Side-chain substitutions in a nanobody modelled against a Robinsoniella pentapeptide repeat protein

The site on this Robinsoniella pentapeptide repeat protein poses a mixed chemical problem. Aromatic and aliphatic side chains offer surface to bury, but they lie among glutamines, glutamates and exposed backbone groups that need partners once water is displaced. Every structure and binding outcome here comes from computation, not experiment.

Target: MQTYEEQLFETLNLESQLIENAHFIECTFSHCNFFEMKIKNCVFDRCTFRSCTCAGTDFKYTDLKNNDFHHCSLVGISWDELKTKNGITLPFTAFENCVLKYNYFVKLKLNQFSFQGNVMEECYFEDCRLEKTNFQGCQLKNTKFTKNNLAFSDFRDARDYMIDVQTNKVKNARFSYPEAVNLLTGLGIILD

Starting nanobody: QVQLVESGGGSVQAGGSLRLSCAASGQTSSLLFLGWFRQAPGKEREGVAALLLLTGATYYADSVKGRFTVSLDNAKNTVYLQMNSLKPEDTALYYCAATYNASSRPLSLELYSYWGQGTQVTVSA

Folding the sequences together gives this model.
Amino acid sequence: MQTYEEQLFETLNLESQLIENAHFIECTFSHCNFFEMKIKNCVFDRCTFRSCTCAGTDFKYTDLKNNDFHHCSLVGISWDELKTKNGITLPFTAFENCVLKYNYFVKLKLNQFSFQGNVMEECYFEDCRLEKTNFQGCQLKNTKFTKNNLAFSDFRDARDYMIDVQTNKVKNARFSYPEAVNLLTGLGIILD
Amino acid sequence: QVQLVESGGGSVQAGGSLRLSCAASGQTSSLLFLGWFRQAPGKEREGVAALLLLTGATYYADSVKGRFTVSLDNAKNTVYLQMNSLKPEDTALYYCAATYNASSRPLSLELYSYWGQGTQVTVSA
């Protein structure tokens, strides 16, 4: 197991390459391209990713712990599969100015977490604890929420969300007019 | 905190081959690039070849592609530069270099923080 601590990875094109048996602790990846990488038996712990692109990356036996993402394009990531099995540590601590597409958040405890201002298209939240979670200003086109606890969450200024109020708890959640009419989707009513 | 010692330099006639070695010691476990640079008399030091330890990817200057090969012996912490089809313009002092950082320009001098003393390669016509 090779360990990298507090190291800078700048402007690397790692497209289609293999990384295995590596432990990254408090490393910074800046302007790196992870397109179609294979990442096997690795740990990313408290790393910062700035202006990185990740799509089609194949993760095997790999854990992410407490990583920050800034200005990243993240496509096709199943975050629950990257969480350590102890159930306590999340793969991430922040997404700031990111574009997330086809990201899956399943059975995660995200109470009071902030997604504010991110573009989150075609994402999926299932069976998550999202009480007091901040979605202000997010673009949520085609993002689905199923069986989540969204009590006290904040969707003010969020766009294009589709939240099935019959399968999600939305008590005291905040929404902006007129976008809040999106909550009526799926009730079988006709809005003219 | 890494030390680098080059060896294998010498004199050869054009068309010949040499293999340079660079033994790394000290804090080697987290190095990201090992590289070879050269400096001909009256010229600036220039990148020749580099190896990204993270993935095994190799990088070469255009002037040496197809003739030079960089490789690593993990057990000995030694990087090699196999130089084939040598030309008089390959005459230079060759340096091994290392860094704990990574960049899209692996042959850039600014990337490397640790340097060896150099080994002379002389190619006669």
């Amino acid at each position: 197991m090779q360990t990298y601590e507090e190291q800078l990875f700048e402007t690397l094109n790692l497209e289609s390459q293999l990384i295995e048996n590596a432990h990254f602790i408090e490393c910074t990846f800046s302007h790196c391209n992870f397109f179609e990488m294979k990442i096997k038996n690795c740990v990313f712990d408290r790393c910062t990713f700035r202006s990185c692109t990740c799509a089609g990356t194949d993760f095997k036996y790999t854990d992410l712990k407490n990583n920050d993402f800034h200005h990243c394009s993240l496509v096709g990531i199943s975050w629950d599969e990257l969480k350590t099995k102890n159930g306590i540590t999340l793969p991430f601590t922040a997404f700031e100015n990111c574009v997330l597409k086809y990201n899956y958040f399943v059975k995660l405890k995200l109470n009071q977490f902030s997604f504010q201002g991110n573009v989150m298209e075609e994402c999926y939240f299932e069976d998550c604890r999202l009480e007091k979670t901040n979605f202000q200003g997010c673009q949520l086109k085609n993002t689905k929420f199923t069986k989540n606890n969204l009590a006290f969450s904040d969707f003010r200024d969020a766009r294009d969300y589709m939240i099935d109020v019959q399968t999600n708890k939305v008590k005291n959640a905040r929404f902006s007019y007129p976008e809040a009419v999106n909550l009526l989707t799926g009730l079988g009513i006709i809005l003219d | 905190q890494v030390q680098l010692v080059e060896s294998g330099g010498g004199s050869v006639q054009a068309g010949g081959s040499l293999r340079l070695s660079c033994a790394a010691s000290g804090q080697t476990s987290s190095l990201l690039f090992l590289g070879w640079f050269r400096q001909a008399p009256g010229k600036e030091r220039e990148g020749v070849a580099a190896l990204l330890l993270l993935t095994g990817a190799t990088y070469y200057a255009d002037s040496v592609k197809g003739r030079f090969t960089v490789s690593l012996d993990n057990a000995k912490n030694t990087v090699y530069l196999q130089m084939n089809s040598l030309k008089p313009e390959d005459t230079a002092l060759y340096y091994c270099a290392a860094t704990y950082n990574a960049s899209s320009r692996p042959l850039s001098l600014e990337l490397y923080s640790y340097w060896g003393q150099g080994t002379q390669v002389t190619v006669s016509a």

Numbering is sequential along each chain and follows no antibody scheme. Substitutions are always in the binder, and each candidate is compared with the parent, the best design up to that point.

Candidate 1, L32→I in CDR1 with L54→R in CDR2, is predicted to bind more weakly. In the parent, L32 rests against target Y4 and F9, and L54 against target Y4, I19 and F24. The candidate has no reliable pose, but a charged arginine plausibly suits this nonpolar patch poorly. The starting design remains the parent.

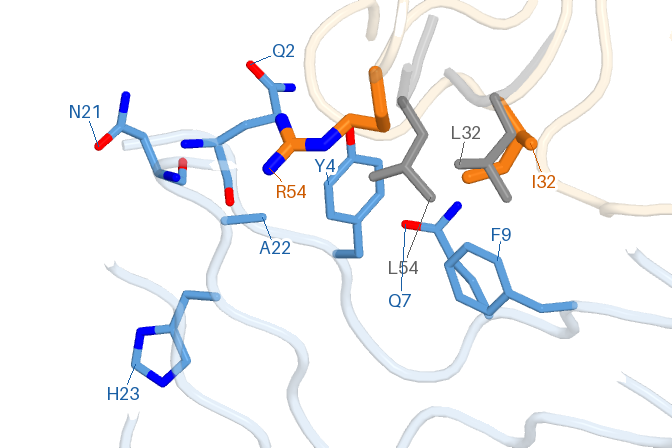
L54→R and L32→I laid onto the parent's pose near target Y4, Q7 and F9, with old side chains gray, new ones orange and target residues blue. Dashes in these pictures mark polar contacts in a single prediction; some don't hold up in repeat predictions, and the text doesn't count them.

Candidate 2 pairs Y100→S with S103→L, both in CDR3, and ranks worse. The parent's Y100 and S103 hydrogen-bond through their backbones to target Q7 and E10, respectively. Other side chains could in principle keep such bonds, and with placement uncertain, the contacts do not explain the loss. Both substitutions are dropped.

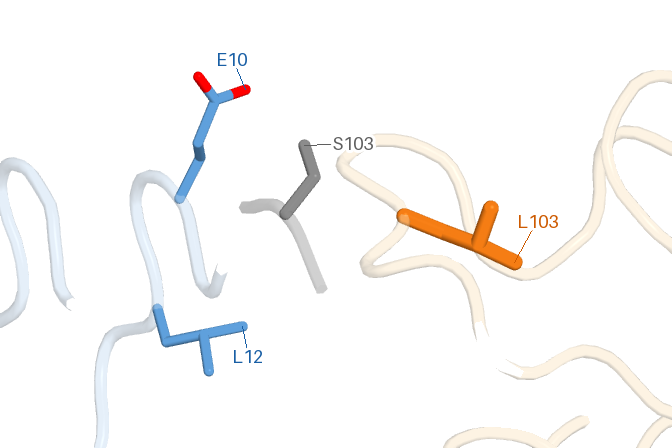
S103→L beside target E10 and L12.

In candidate 3, Y100→R and S104→P in CDR3 are predicted to boost binding. R100 only grazes target Q7, losing the earlier bond. P104 still lies against target T11 but gives up serine's backbone bonds to target E10 and T11. Binder L54, T55 and A102 gain packing on target L14, L18 and E10, respectively, while S29 loses its bond to target Q2 and L32 leaves target Y4. Proline may stiffen the loop usefully, though its share cannot be separated from arginine's. This becomes the parent.

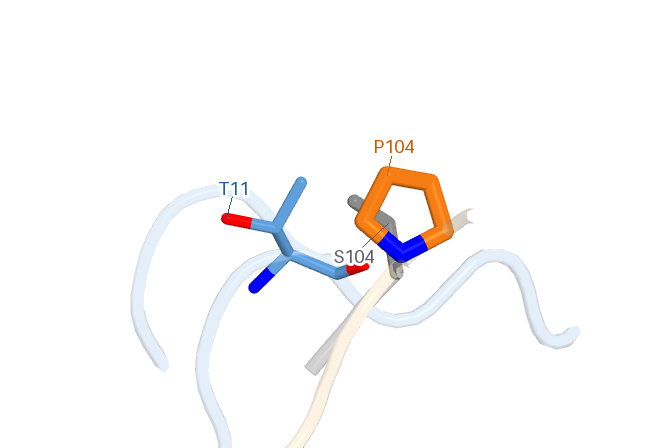
S104→P beside target T11.

Candidate 4 introduces L32→M and, in CDR3, A102→L, and predicted binding is much weaker. Both parent residues contact target F9 and L12, with A102 also against E10. No dependable pose emerges; longer side chains may crowd this shared surface. The parent is retained.

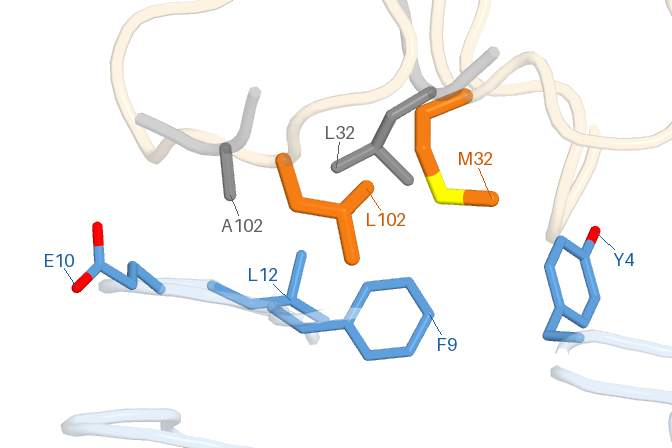
A102→L and L32→M near target Y4, F9, E10 and L12.

With L54→F and S103→K, candidate 5 ranks far worse. The parent's L54 sits among target Y4, F9, L14, I19 and F24, while S103 brushes target E10, T11 and L12. An aromatic ring and a positive charge look chemically reasonable for these neighbors, and the uncertain pose leaves the result unexplained. The parent stands.

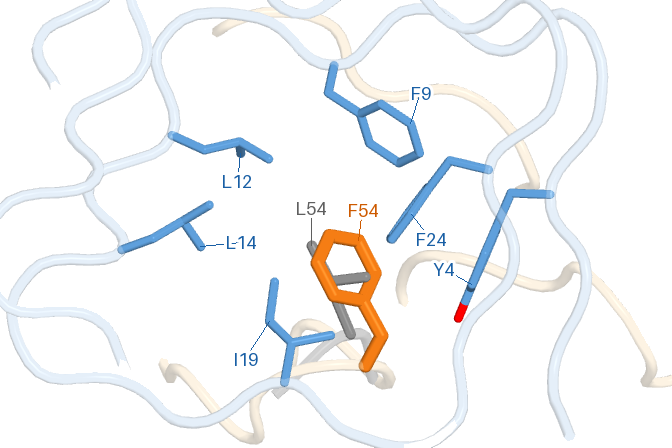
L54→F among target Y4, F9, L14, I19 and F24.

Candidate 6, L32→Q with L54→Y, is expected to be a much weaker binder. Both leucines contact target F9 and nearby nonpolar residues, and their replacements cannot be placed with confidence. Burying an amide and a hydroxyl there may cost hydration without supplying partners. Neither is kept.

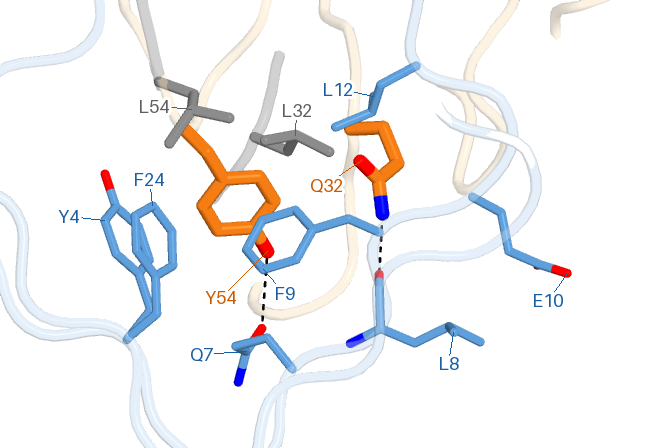
L54→Y and L32→Q near target Y4, F9, L12 and F24.

The CDR1 substitutions S30→N and L32→Y in candidate 7 are predicted to diminish binding sharply. In the parent, the S30 backbone bonds to target Q7, and L32 meets target F9 and L12. The new pose is unresolved, though tyrosine may be too bulky at 32. The parent is unchanged.

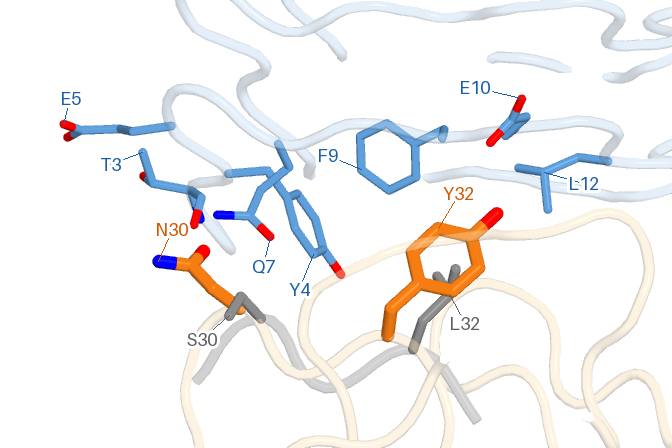
S30→N and L32→Y near target Y4, Q7, F9 and L12.

Candidate 8 combines L32→I with A102→V and is predicted to bind more weakly. The residues covering target F9 and L12 stay nonpolar, yet no trustworthy pose results. Branching close to the backbone at 102 could hinder CDR3's approach, although isoleucine may contribute too. Both are discarded.

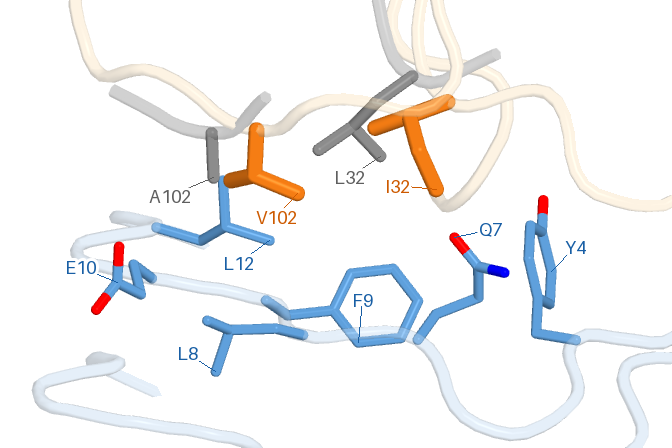
A102→V and L32→I near target F9, E10 and L12.

For candidate 9, L54→H and A57→R in CDR2, predicted binding is far weaker. The parent's L54 occupies the target's hydrophobic patch, whereas A57 scarcely reaches target Q17. Without a settled pose, one can only infer that polar histidine is a poor match for the patch. The parent carries on.

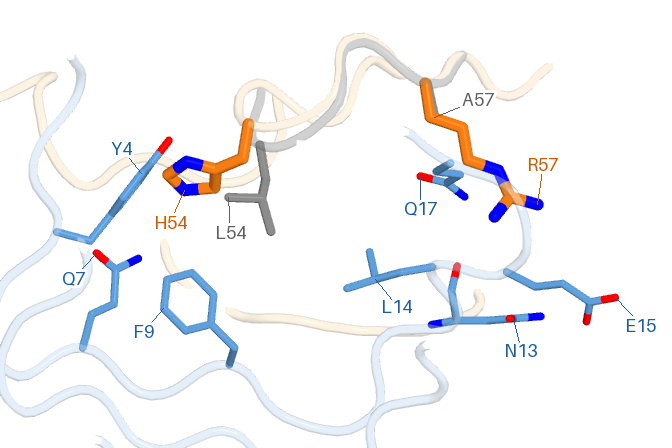
L54→H and A57→R laid onto the parent's pose near target Y4, F9, L14 and Q17.

Candidate 10, L32→V with L54→F, is predicted to bind much more tightly. F54 covers the same target residues as leucine did, Y4, F9, L14, I19 and F24, now with a broad ring. V32 withdraws from packing on target F9 and L12 to light contact with Y4, Q7 and F9. Binder S29, L31 and R100 gain backbone hydrogen bonds to target T3, Y4 and Q7, respectively, while F33 loses packing on target L12 and A102 on target E10. Since F54 accompanied L32 in candidate 5, the smaller valine may make room for the ring, though that candidate also differed at 103. This is the new parent.

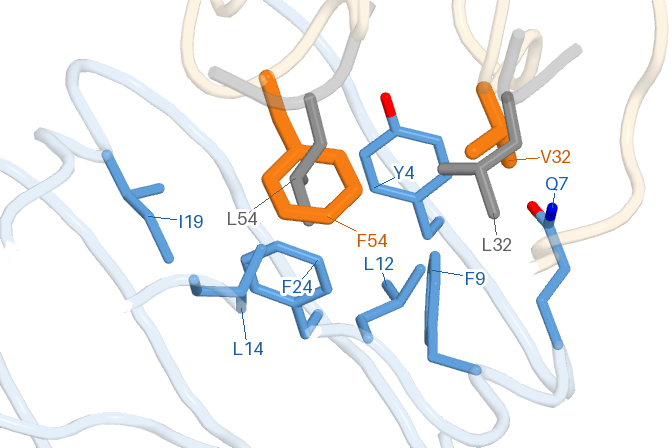
L54→F and L32→V near target Y4, F9, L14, I19 and F24.

Candidate 11 makes the reversions F54→L and P104→S and ranks far worse. L54 retains target Y4, F9 and F24 but misses L14 and I19, while S104 lies against target T11 as proline did. The bonds from binder S29 to target T3 and L31 to target Y4 disappear, suggesting that the ring, the proline or both help seat CDR1. F54 and P104 stay.

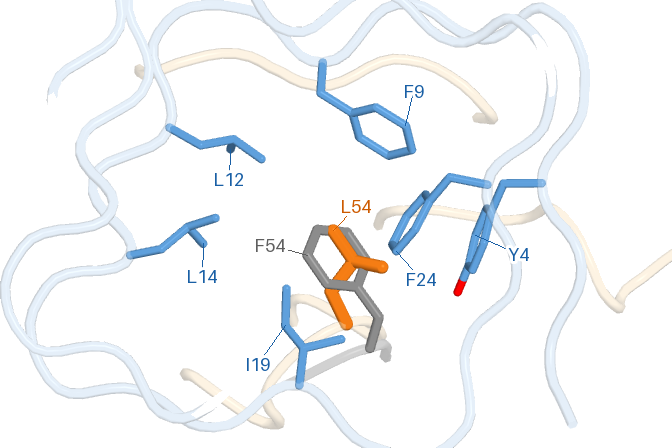
F54→L among target Y4, F9, L14, I19 and F24.

T28→A and S30→I in CDR1 give candidate 12, which is expected to be a far weaker binder. The parent's T28 skims target Q2, and the S30 backbone bonds to target Q7. Placement is unreliable, but removing hydroxyls and adding bulk may disturb this polar edge. The parent is kept.

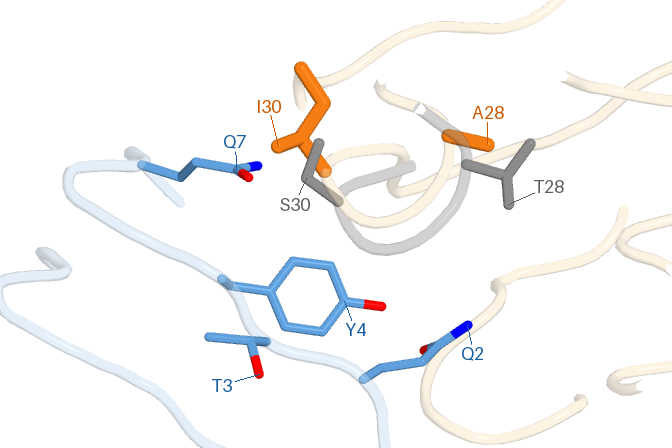
S30→I and T28→A near target Q2, T3, Y4 and Q7.

In candidate 13, S103→K and R105→L in CDR3 are predicted to boost binding. Where serine brushed target E10 and L12, lysine packs against E10, plausibly helped by their opposite charges, although no salt bridge appears. Neither residue at 105 makes lasting target contact. Binder L53 gains packing on target Q2, and A102 regains a backbone bond to target E10 while leaving L12; R100 loses its bond to target Q7. The contrast with candidate 5 suggests that K103 and F54 depend on their surroundings. This becomes the parent.

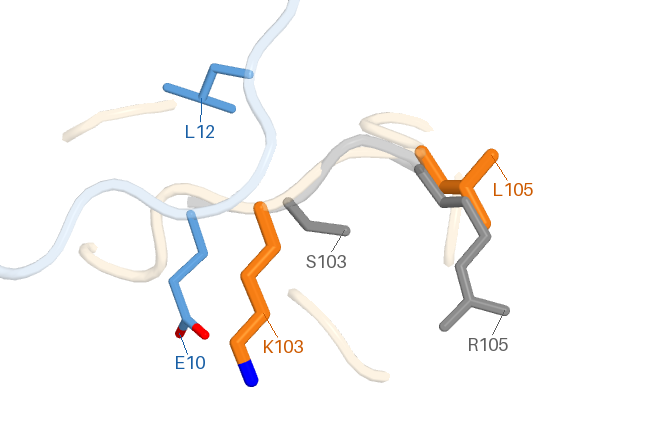
S103→K and R105→L, with target E10 and L12.

Candidate 14, S30→R with L31→M in CDR1, ranks far worse. R30 trades the backbone bond to target Q7 for a salt bridge with target E5. M31 keeps leucine's backbone bond to target Y4 but not to Q2, which also loses its contacts with binder S29 and L53. An exposed ion pair apparently cannot repay these losses, and neither substitution is adopted.

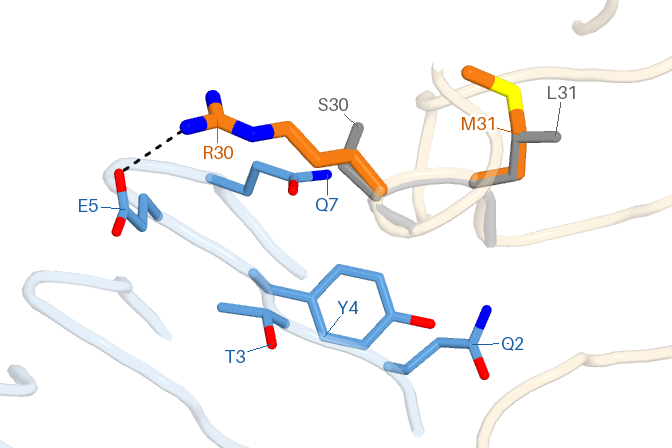
S30→R and L31→M near target Q2, Y4, E5 and Q7.

With S29→G in CDR1 and T55→G in CDR2, candidate 15 is predicted to bind much more weakly. G29 keeps the backbone bond to target T3 but loses that to Q2. G55 forfeits threonine's hydrogen bond to target Q17 and its packing on Q17 and L18, only grazing L18 and I19. Binder G56 and R100 gain bonds to target L18 and Q7, but S30 loses target Q7, L53 loses target Q2 and F54 loses target L14. The glycines probably loosen both loops. The parent remains.

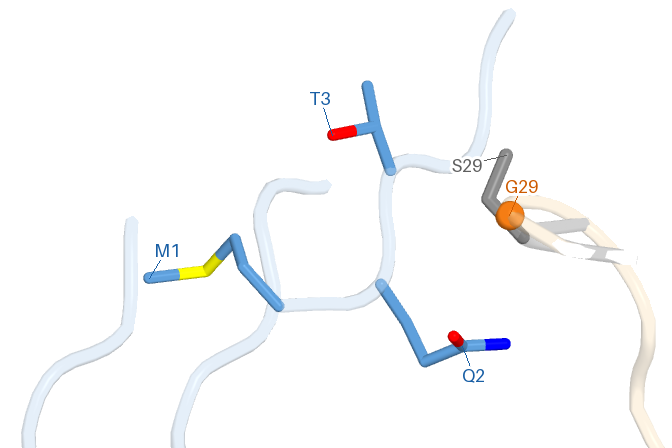
S29→G beside target M1, Q2 and T3.

Candidate 16 carries F54→L and K103→S, and predicted binding is far weaker. L54 packs only against target Y4 and F24, and S103 merely brushes target E10 and L12. Binder A102 recovers packing on target L12 but loses its bond to E10, while L31 and L53 release target Q2. Thinner coverage of the hydrophobic patch may again contribute. Both reversions are set aside.

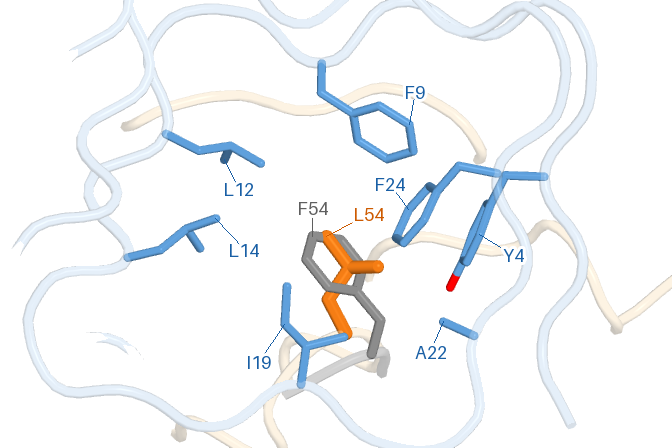
F54→L among target Y4, F9, L14, I19 and F24.

The best design is candidate 13, which carries L32→V, L54→F, Y100→R, S103→K, S104→P and R105→L. It ranks far better than the start, and its predicted interface is confident.

Final nanobody: QVQLVESGGGSVQAGGSLRLSCAASGQTSSLVFLGWFRQAPGKEREGVAALLLFTGATYYADSVKGRFTVSLDNAKNTVYLQMNSLKPEDTALYYCAATRNAKPLPLSLELYSYWGQGTQVTVSA

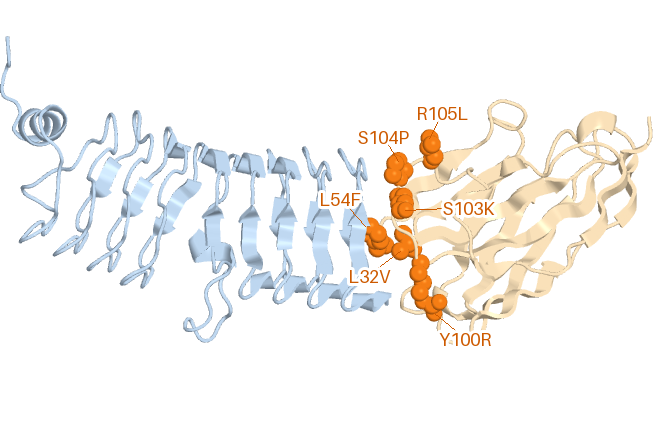
The final complex, with the target pale blue, the binder pale orange and side chains that differ from the start as orange spheres.

The predictions favor phenylalanine at binder position 54, covering target Y4, F9, L14, I19 and F24, together with a small valine at 32. Around this core, they favor binder S29, S30 and L31 for backbone bonds to target Q2, T3, Y4 and Q7, L53 against target Q2, and T55 for its hydrogen bond to target Q17. In CDR3, they favor a small A102 against target F9, K103 along target E10, and P104 against target T11. They disfavor polar or charged residues at 54, bulk at 30, 32 or 102, and glycines at 29 and 55. Because every substitution is tested with a partner, these preferences apply most securely in combination.